Engineer: The target is 3-hydroxyacyl-ACP dehydratase from Campylobacterales, with this sequence: MKLLKDLFTLEEKSDYSYVISLANKSHPVFKAHFLGNEILAGFLQIDIVSLLMCHKITLIKKAKFLEVIRPKDVLKFDITSKDNIKYKVIIYKENKKMSEIIYEI

The starting minibinder is: LKVEIEKDEDGKIIIIRVYDDDGNEKSEVEEPREYLESPEPFRFTVENYTVIVDKDKKVTITKN

In silico complex, binder last:
């Protein structure tokens, strides 16, 4: 996944959560999305989850991208599943819910 | 697949819904308004397909 190279640094990992730091605005992802209003697109948030979990996602059942995520944001990914097939992801910035994703493998 | 796009109060796309040929909802994706003005198309996976919605609201469905 060439686009994701150096996009984030994994800061913490526990049983149910990951903390990452996003690259600064000079990263190709943020240059493409776009000068003066750099954001982390929702599909890139999904791609990060796929990398963190080492999952091949077959279905995005639901995704809500509630707040704009920007360069250098520090994000907490809380990931849960009851059946190891369907997964719920909540992404936080400083305890504020930024995104919710429900996916299946 | 059928794709429906709902707009917010300002007329921008905020909800993308994907249905199978029988009318069952497979996916619901909500995107912040600021992303929809991006030159990059929005994309996500629905089973064996990738759904792509560009800035002009053109929907493309490709088989994975």
């Amino acid at each position: 996944m060439k686009l994701l190279k150096d996009l984030f640094t994994l800061e913490e990992k526990s049983d149910y959560s990951y903390v990452i730091s996003l690259a600064n605005k000079s990263h190709p992802v943020f240059k493409a999305h776009f000068l003066g209003n750099e954001i982390l697109a929702g599909f890139l948030q999904i791609d990060i989850v796929s990398l963190l979990m080492c999952h091949k996602i077959t279905l995005i059942k639901k995704a809500k991208f509630l707040e704009v995520i920007r360069p250098k944001d520090v994000l907490k990914f809380d990931i849960t599943s009851k059946d190891n097939i369907k997964y719920k992801v909540i992404i936080y910035k400083e305890n504020k819910k930024m995104s919710e994703i429900i996916y299946e493998i | 697949l059928k794709v429906e796009i709902e707009k917010d109060e300002d007329g921008k796309i905020i909800i993308i819904r994907v249905y199978d040929d029988d009318g069952n909802e497979k996916s619901e994706v909500e995107e912040p308004r600021e992303y929809l003005e991006s030159p990059e198309p929005f994309r996500f996976t629905v089973e064996n397909y990738t759904v792509i919605v560009d800035k002009d609201k053109k929907v493309t469905i490709t088989k994975n």

Every structure and binding effect here is computed by a predictive model, not measured.

The first mutant changes V to A at position 46 and E to Q at position 47. Binder V46 rests against target L59, and E47 makes a backbone hydrogen bond with target T58. What happens?

Analyst: Predicted binding is reduced, so the starting design remains the baseline. The mutant has no reliably placed complex. Alanine may be too short to cover target L59, but the two replacements cannot be judged separately.

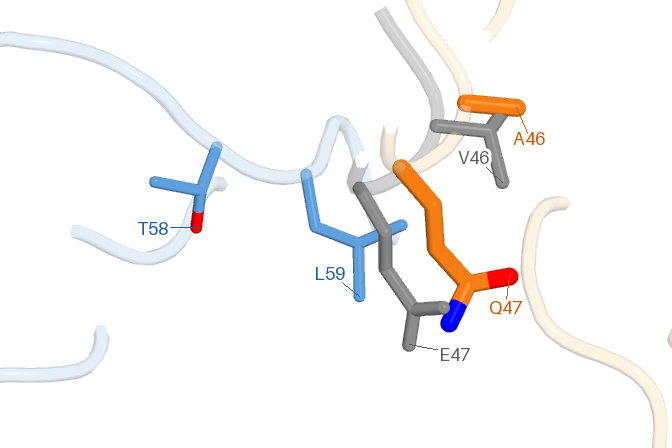
V to A at position 46 and E to Q at position 47, with old side chains gray, new ones orange, and target T58 and L59 blue. Only one of the repeated predictions is pictured each time, with dashes for its possible hydrogen bonds; the text counts only contacts that most of the models share.

Engineer: What about E to D at position 31 with R to K at position 43? The old residues lie against target F65 and F43, respectively.

Analyst: The pair is computed to be unfavorable, and its placement is uncertain. Both charges are preserved, which suggests that length or shape matters in at least one position.

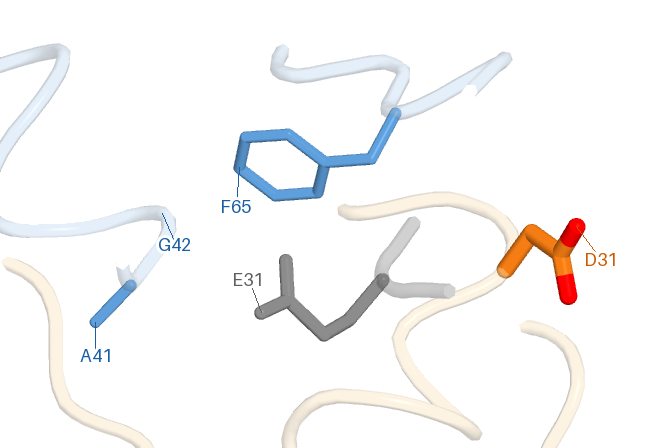
E to D at position 31, with target A41, G42 and F65.

Engineer: Next is K to Q at position 26 with P to W at position 32. Binder K26 grazes target L59, I60 and K61, while P32 sits against target F65.

Analyst: The predicted effect is strongly negative, with no dependable binding arrangement. Tryptophan could crowd the interface, or the lysine could matter more than its light contact implies.

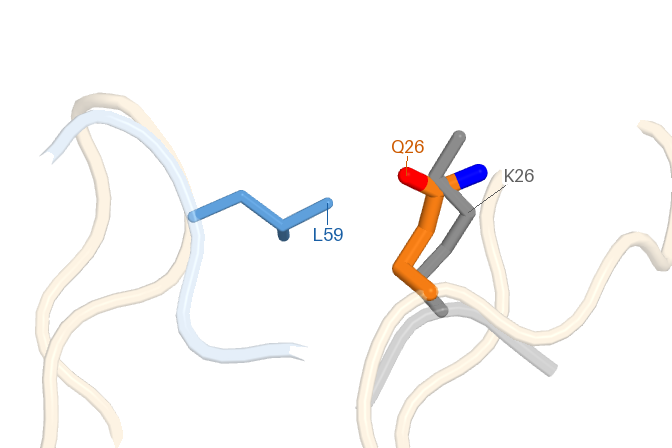
K to Q at position 26, with target L59.

Engineer: And P to R at position 41, a binder loop residue that only brushes target F43?

Analyst: Predicted binding is essentially unchanged, and proline stays. Arginine also just skims target F43, while binder V29 gains contact with target F65. Position 41 seems too peripheral for the new charge to count.

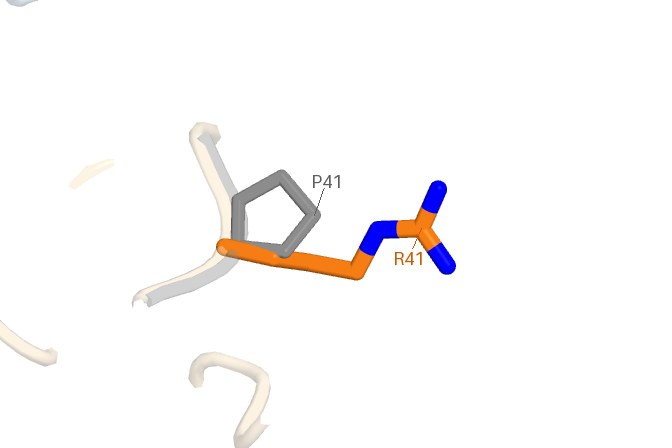
P to R at position 41, with no target residue near enough to show.

Engineer: Binder F42, in the fourth strand, nestles against target G42, F43 and F65. What does F to Y at position 42 do?

Analyst: It is computed to be unfavorable. There is no trustworthy complex to inspect, though the added hydroxyl may fit poorly in this largely nonpolar patch.

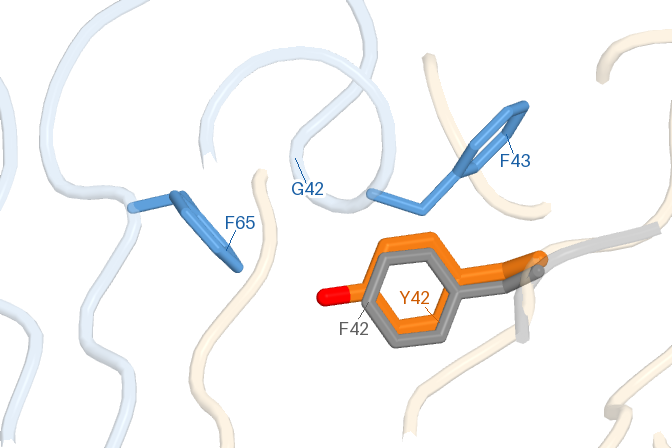
F to Y at position 42, with target G42, F43 and F65.

Engineer: In the third strand, binder E30 forms backbone hydrogen bonds with target A63 and F65 and leans on target K64. How does E to W at position 30 fare?

Analyst: Predicted binding is improved, and W30 enters the baseline. The backbone bonds and the contact with target K64 persist. The broad ring may cover that lysine's hydrocarbon stem better, but the contacts alone do not explain the gain.

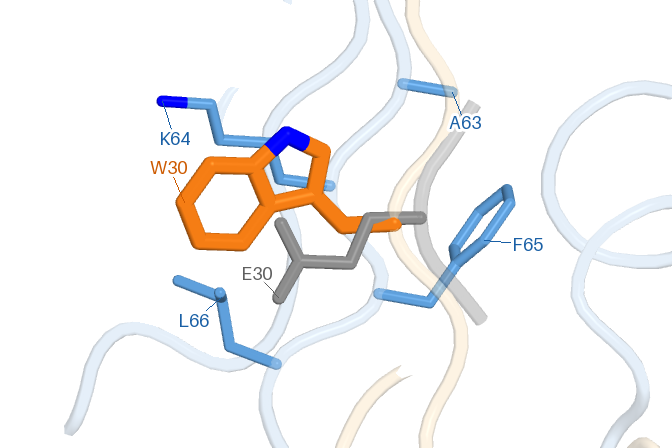
E to W at position 30, with target A63, K64, F65 and L66.

Engineer: Now take E to M at position 34 with F to Y at position 44. Binder E34, in the helix, touches target V68, and F44 touches target I60.

Analyst: Predicted binding is greatly reduced, and the binder cannot be placed with confidence. A hydroxyl beside the nonpolar target I60 could be costly, although the helix replacement may equally be responsible.

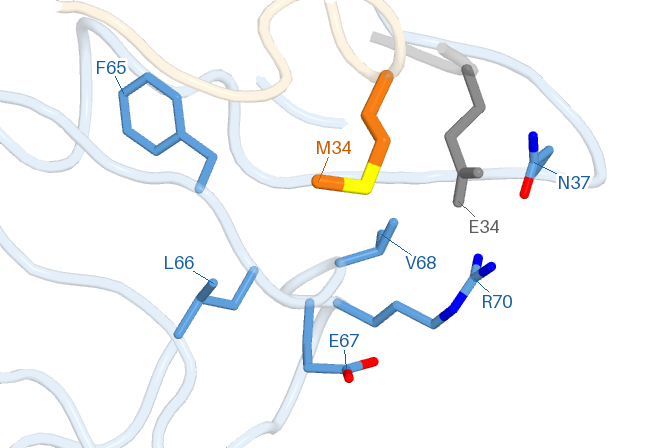
E to M at position 34, with target residues including L66, E67 and V68.

Engineer: With W30 present, what comes of F to Y at position 42? The phenylalanine still meets target G42, F43 and F65.

Analyst: The predicted effect is negative. Tyrosine keeps target G42 and F43 but loses F65. Elsewhere, binder E40 reaches target A32 and binder R43 forms a salt bridge with target D47, while binder S38 leaves target F34. The gains apparently do not offset a less suitable fit.

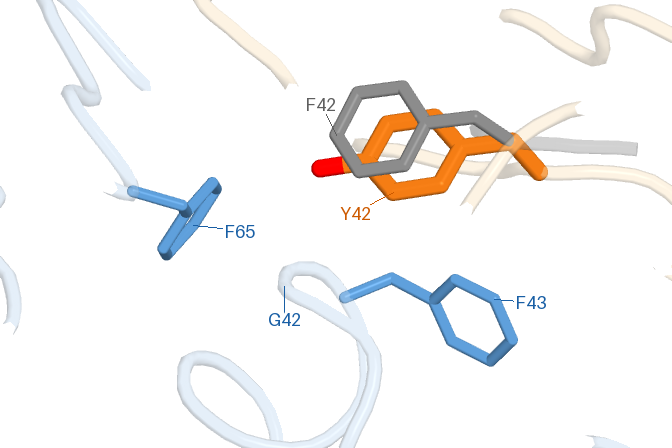
F to Y at position 42, beside target G42, F43 and F65.

Engineer: What about K to Y at position 26, where lysine lightly contacts target L59, I60 and K61?

Analyst: That is computed to be highly unfavorable, leaving no credible docked structure. Such slight contacts do not explain the loss. Perhaps a rigid ring cannot fit where flexible lysine does.

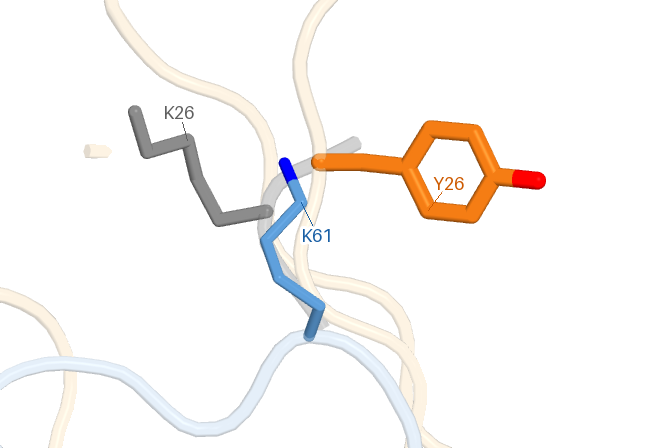
K to Y at position 26, with target K61.

Engineer: The next mutant has P to L at position 32. The proline rests on target F65.

Analyst: The predicted effect is positive, and L32 joins W30 in the baseline. Leucine lies against target L66, E67 and V68. Binder I13 and W30 also reach target L66, and binder R43 forms a salt bridge with target D47, though binder S38 loses target F34. Leucine probably extends the nonpolar contact, and unlike proline it has a backbone NH available for strand pairing.

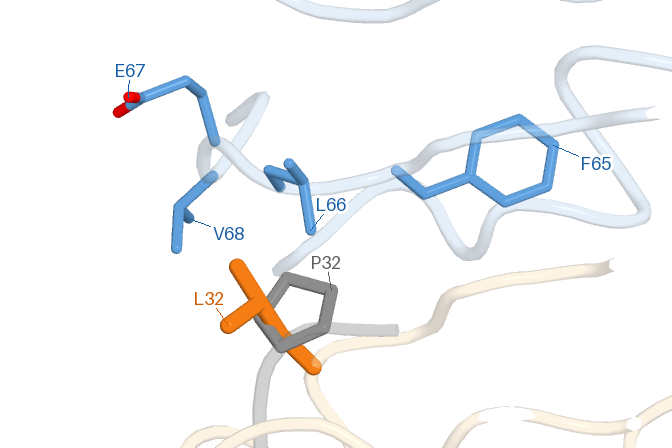
P to L at position 32, with target F65, L66, E67 and V68.

Engineer: On this baseline, how does F to Y at position 42 compare? The old ring contacts target G42, F43 and F65.

Analyst: Predicted binding is about the same, so phenylalanine stays. Tyrosine again touches target G42 and F43 without F65. The contacts around binder L32 may make the interface more tolerant, since the same replacement is unfavorable on the earlier baselines.

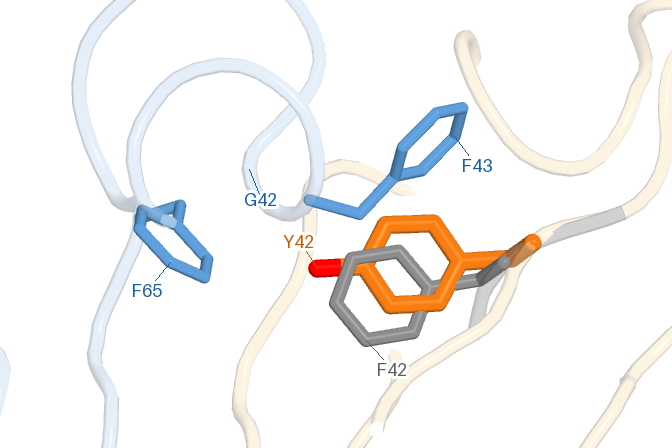
F to Y at position 42, near target G42, F43 and F65.

Engineer: And E to L at position 47, whose backbone bonds to that of target T58?

Analyst: The predicted effect is neutral, and the baseline stands. Leucine retains the bond and adds contact with target L59, but binder W30 loses target L66, and binder E40 loses its hydrogen bond and packing with target H33. These shifts may cancel.

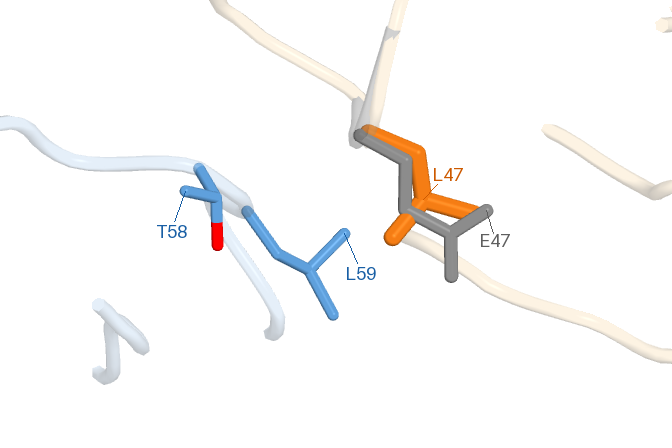
E to L at position 47, with target T58 and L59.

Engineer: Binder S38, in a loop, touches target H33 and hydrogen bonds to it. What follows from S to P at position 38?

Analyst: Predicted binding is reduced. Proline makes only glancing contact with target H33 and F34, binder E40 stops packing against target H33, and binder W30 loses target L66. Proline lacks the hydroxyl and restricts the backbone, which may hold the loop away from the target.

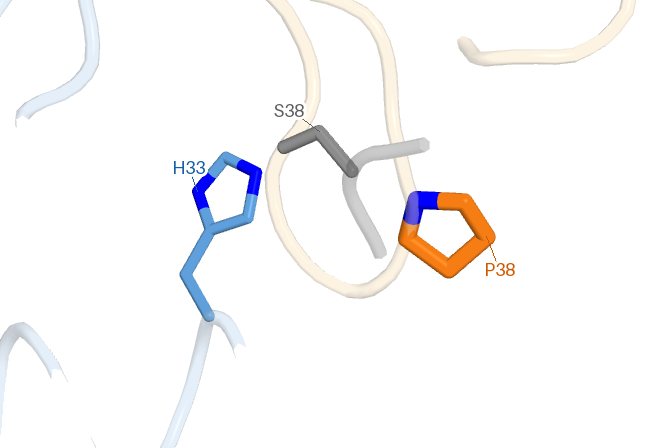
S to P at position 38, with target H33.

Engineer: Consider W to E at position 30 with S to L at position 38. Binder W30 pairs with the backbone of target A63 and F65 and touches target K64 and L66, while S38 engages target H33.

Analyst: Together they are computed to be favorable, so the baseline now has E30, L32 and L38. Glutamate keeps the backbone bonds and target K64 but gives up L66. Leucine covers target H33 and A41, and binder Y35 gains target F65. Nonpolar packing may outweigh serine's lost hydrogen bond, but neither replacement is isolated here.

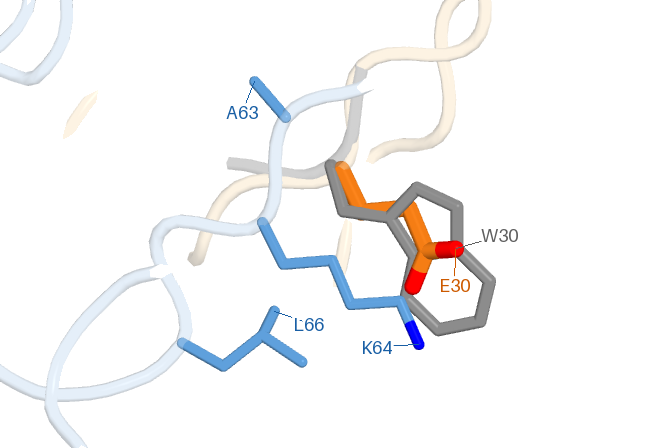
W to E at position 30, with target A63, K64 and L66.

Engineer: What does L to F at position 38 do, given that leucine contacts target H33 and A41?

Analyst: Predicted binding is sharply reduced, and leucine is retained. Phenylalanine reaches target H33, F34, I39 and A41, so lost contact is not the explanation. The bulkier ring may strain the loop's fit.

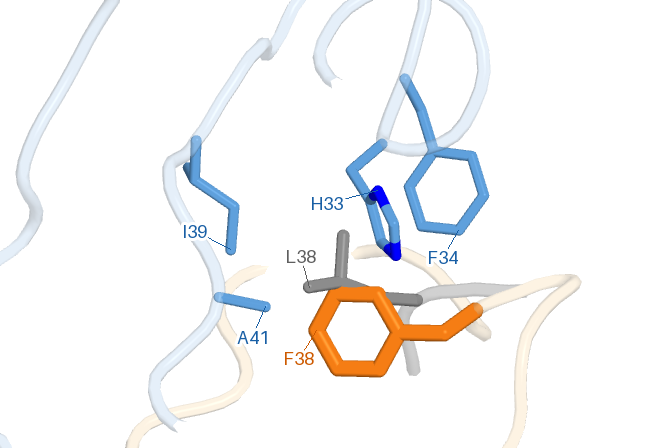
L to F at position 38, with target H33, F34, I39 and A41.

Engineer: How about F to H at position 42, where phenylalanine sits against target G42, F43 and F65?

Analyst: This is computed to be favorable, and H42 is carried forward. Histidine touches target G42 and F43 and loses F65, just as tyrosine does, so that loss cannot by itself explain tyrosine's results. A smaller ring may sit more comfortably against the exposed backbone of target G42.

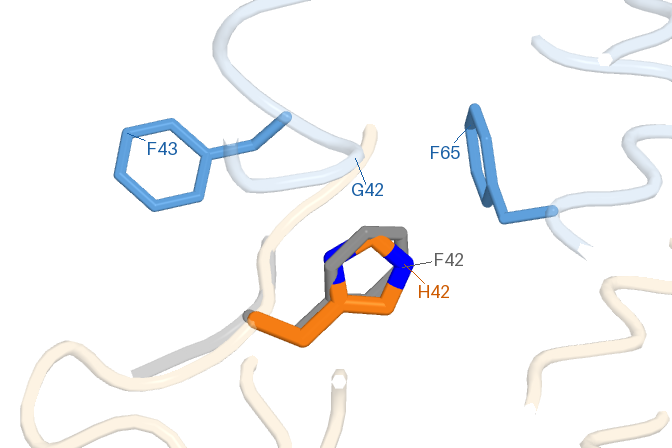
F to H at position 42, with target G42, F43 and F65.

Engineer: Binder E31 lies against target F65. What is the effect of E to M at position 31?

Analyst: Predicted binding is improved, adding M31 to the baseline. Methionine keeps the contact with target F65, and binder H42 now reaches that ring too. A flexible, uncharged side chain likely suits an aromatic surface better than a carboxylate, which is costly to remove from water.

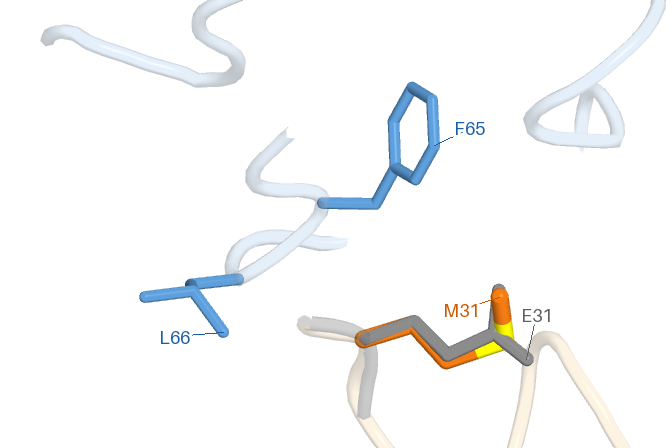
E to M at position 31, with target F65 and L66.

Engineer: And I to A at position 13, in the binder's second strand, where isoleucine touches target L66?

Analyst: There is little predicted change, and isoleucine stays. Alanine scarcely reaches target L66, while binder E30 shifts its packing from target K64 to L66. That may compensate, or the isoleucine contact may simply be minor.

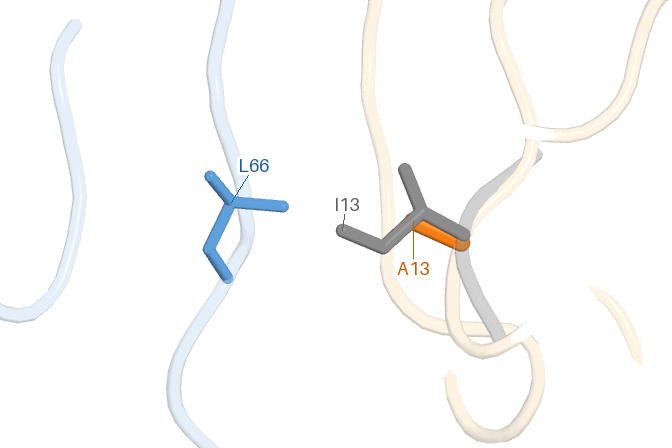
I to A at position 13, with target L66.

Engineer: What about I to L at position 13 with E to I at position 28? Binder I13 meets target L66, and E28 makes backbone hydrogen bonds with target K61 and A63.

Analyst: Predicted binding is effectively unchanged, so neither is kept. Leucine still touches target L66, and the new isoleucine preserves the backbone bonds while adding contact with target K62. Position 28 plausibly contributes mainly through its backbone.

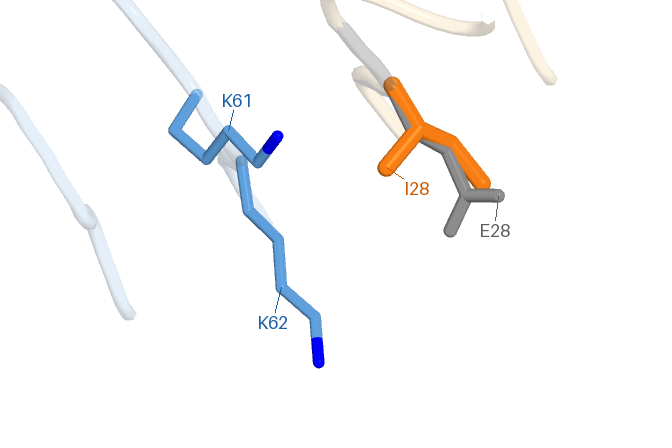
E to I at position 28, with target K61 and K62.

Engineer: Which design comes out best overall?

Analyst: It carries E to M at position 31, P to L at position 32, S to L at position 38 and F to H at position 42. Its predicted binding is greatly improved over the start, and its interface is modelled with confidence.

Its sequence is: LKVEIEKDEDGKIIIIRVYDDDGNEKSEVEMLREYLELPEPHRFTVENYTVIVDKDKKVTITKN

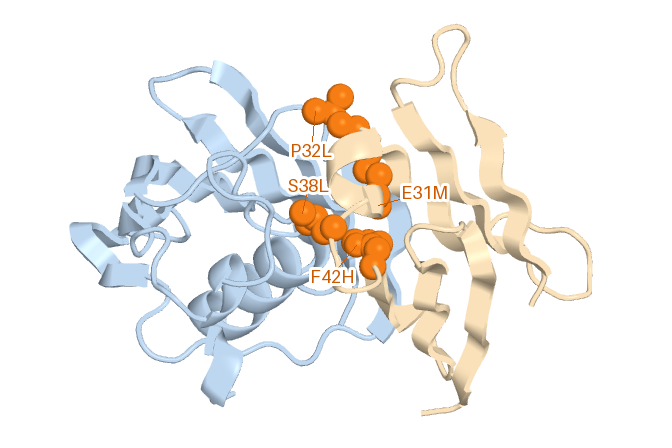
The whole final complex, with the target pale blue, the binder pale orange and the side chains that differ from the start as orange spheres.

Engineer: What does this target want from a binder?

Analyst: The predictions favor backbone pairing along the target's stretch from T58 to F65. Binder E28, E30 and L32 pair with target K61, A63 and F65, while binder T45 and E47 pair with target I60 and T58. Beside these bonds, the nonpolar binder F44 and V46 cover target I60 and L59.

Around target F65 and L66, they favor flexible nonpolar side chains, with methionine at binder position 31 and leucine at 32. A compact ring at 42 suits target G42 and F43. Leucine at 38 fits against target H33, I39 and A41, although its gain appears only in a paired replacement. Binder Y35 spans target I39, A41, F65 and V68 and hydrogen bonds to target Q45, but no mutant probes it.

The predictions disfavor proline or phenylalanine at binder position 38 and tyrosine at 26, and tyrosine at 42 is neutral at best. Extra nonpolar contact at 28 or 47 brings no evident gain. They favor side chains sized to each patch over simply touching more of the target.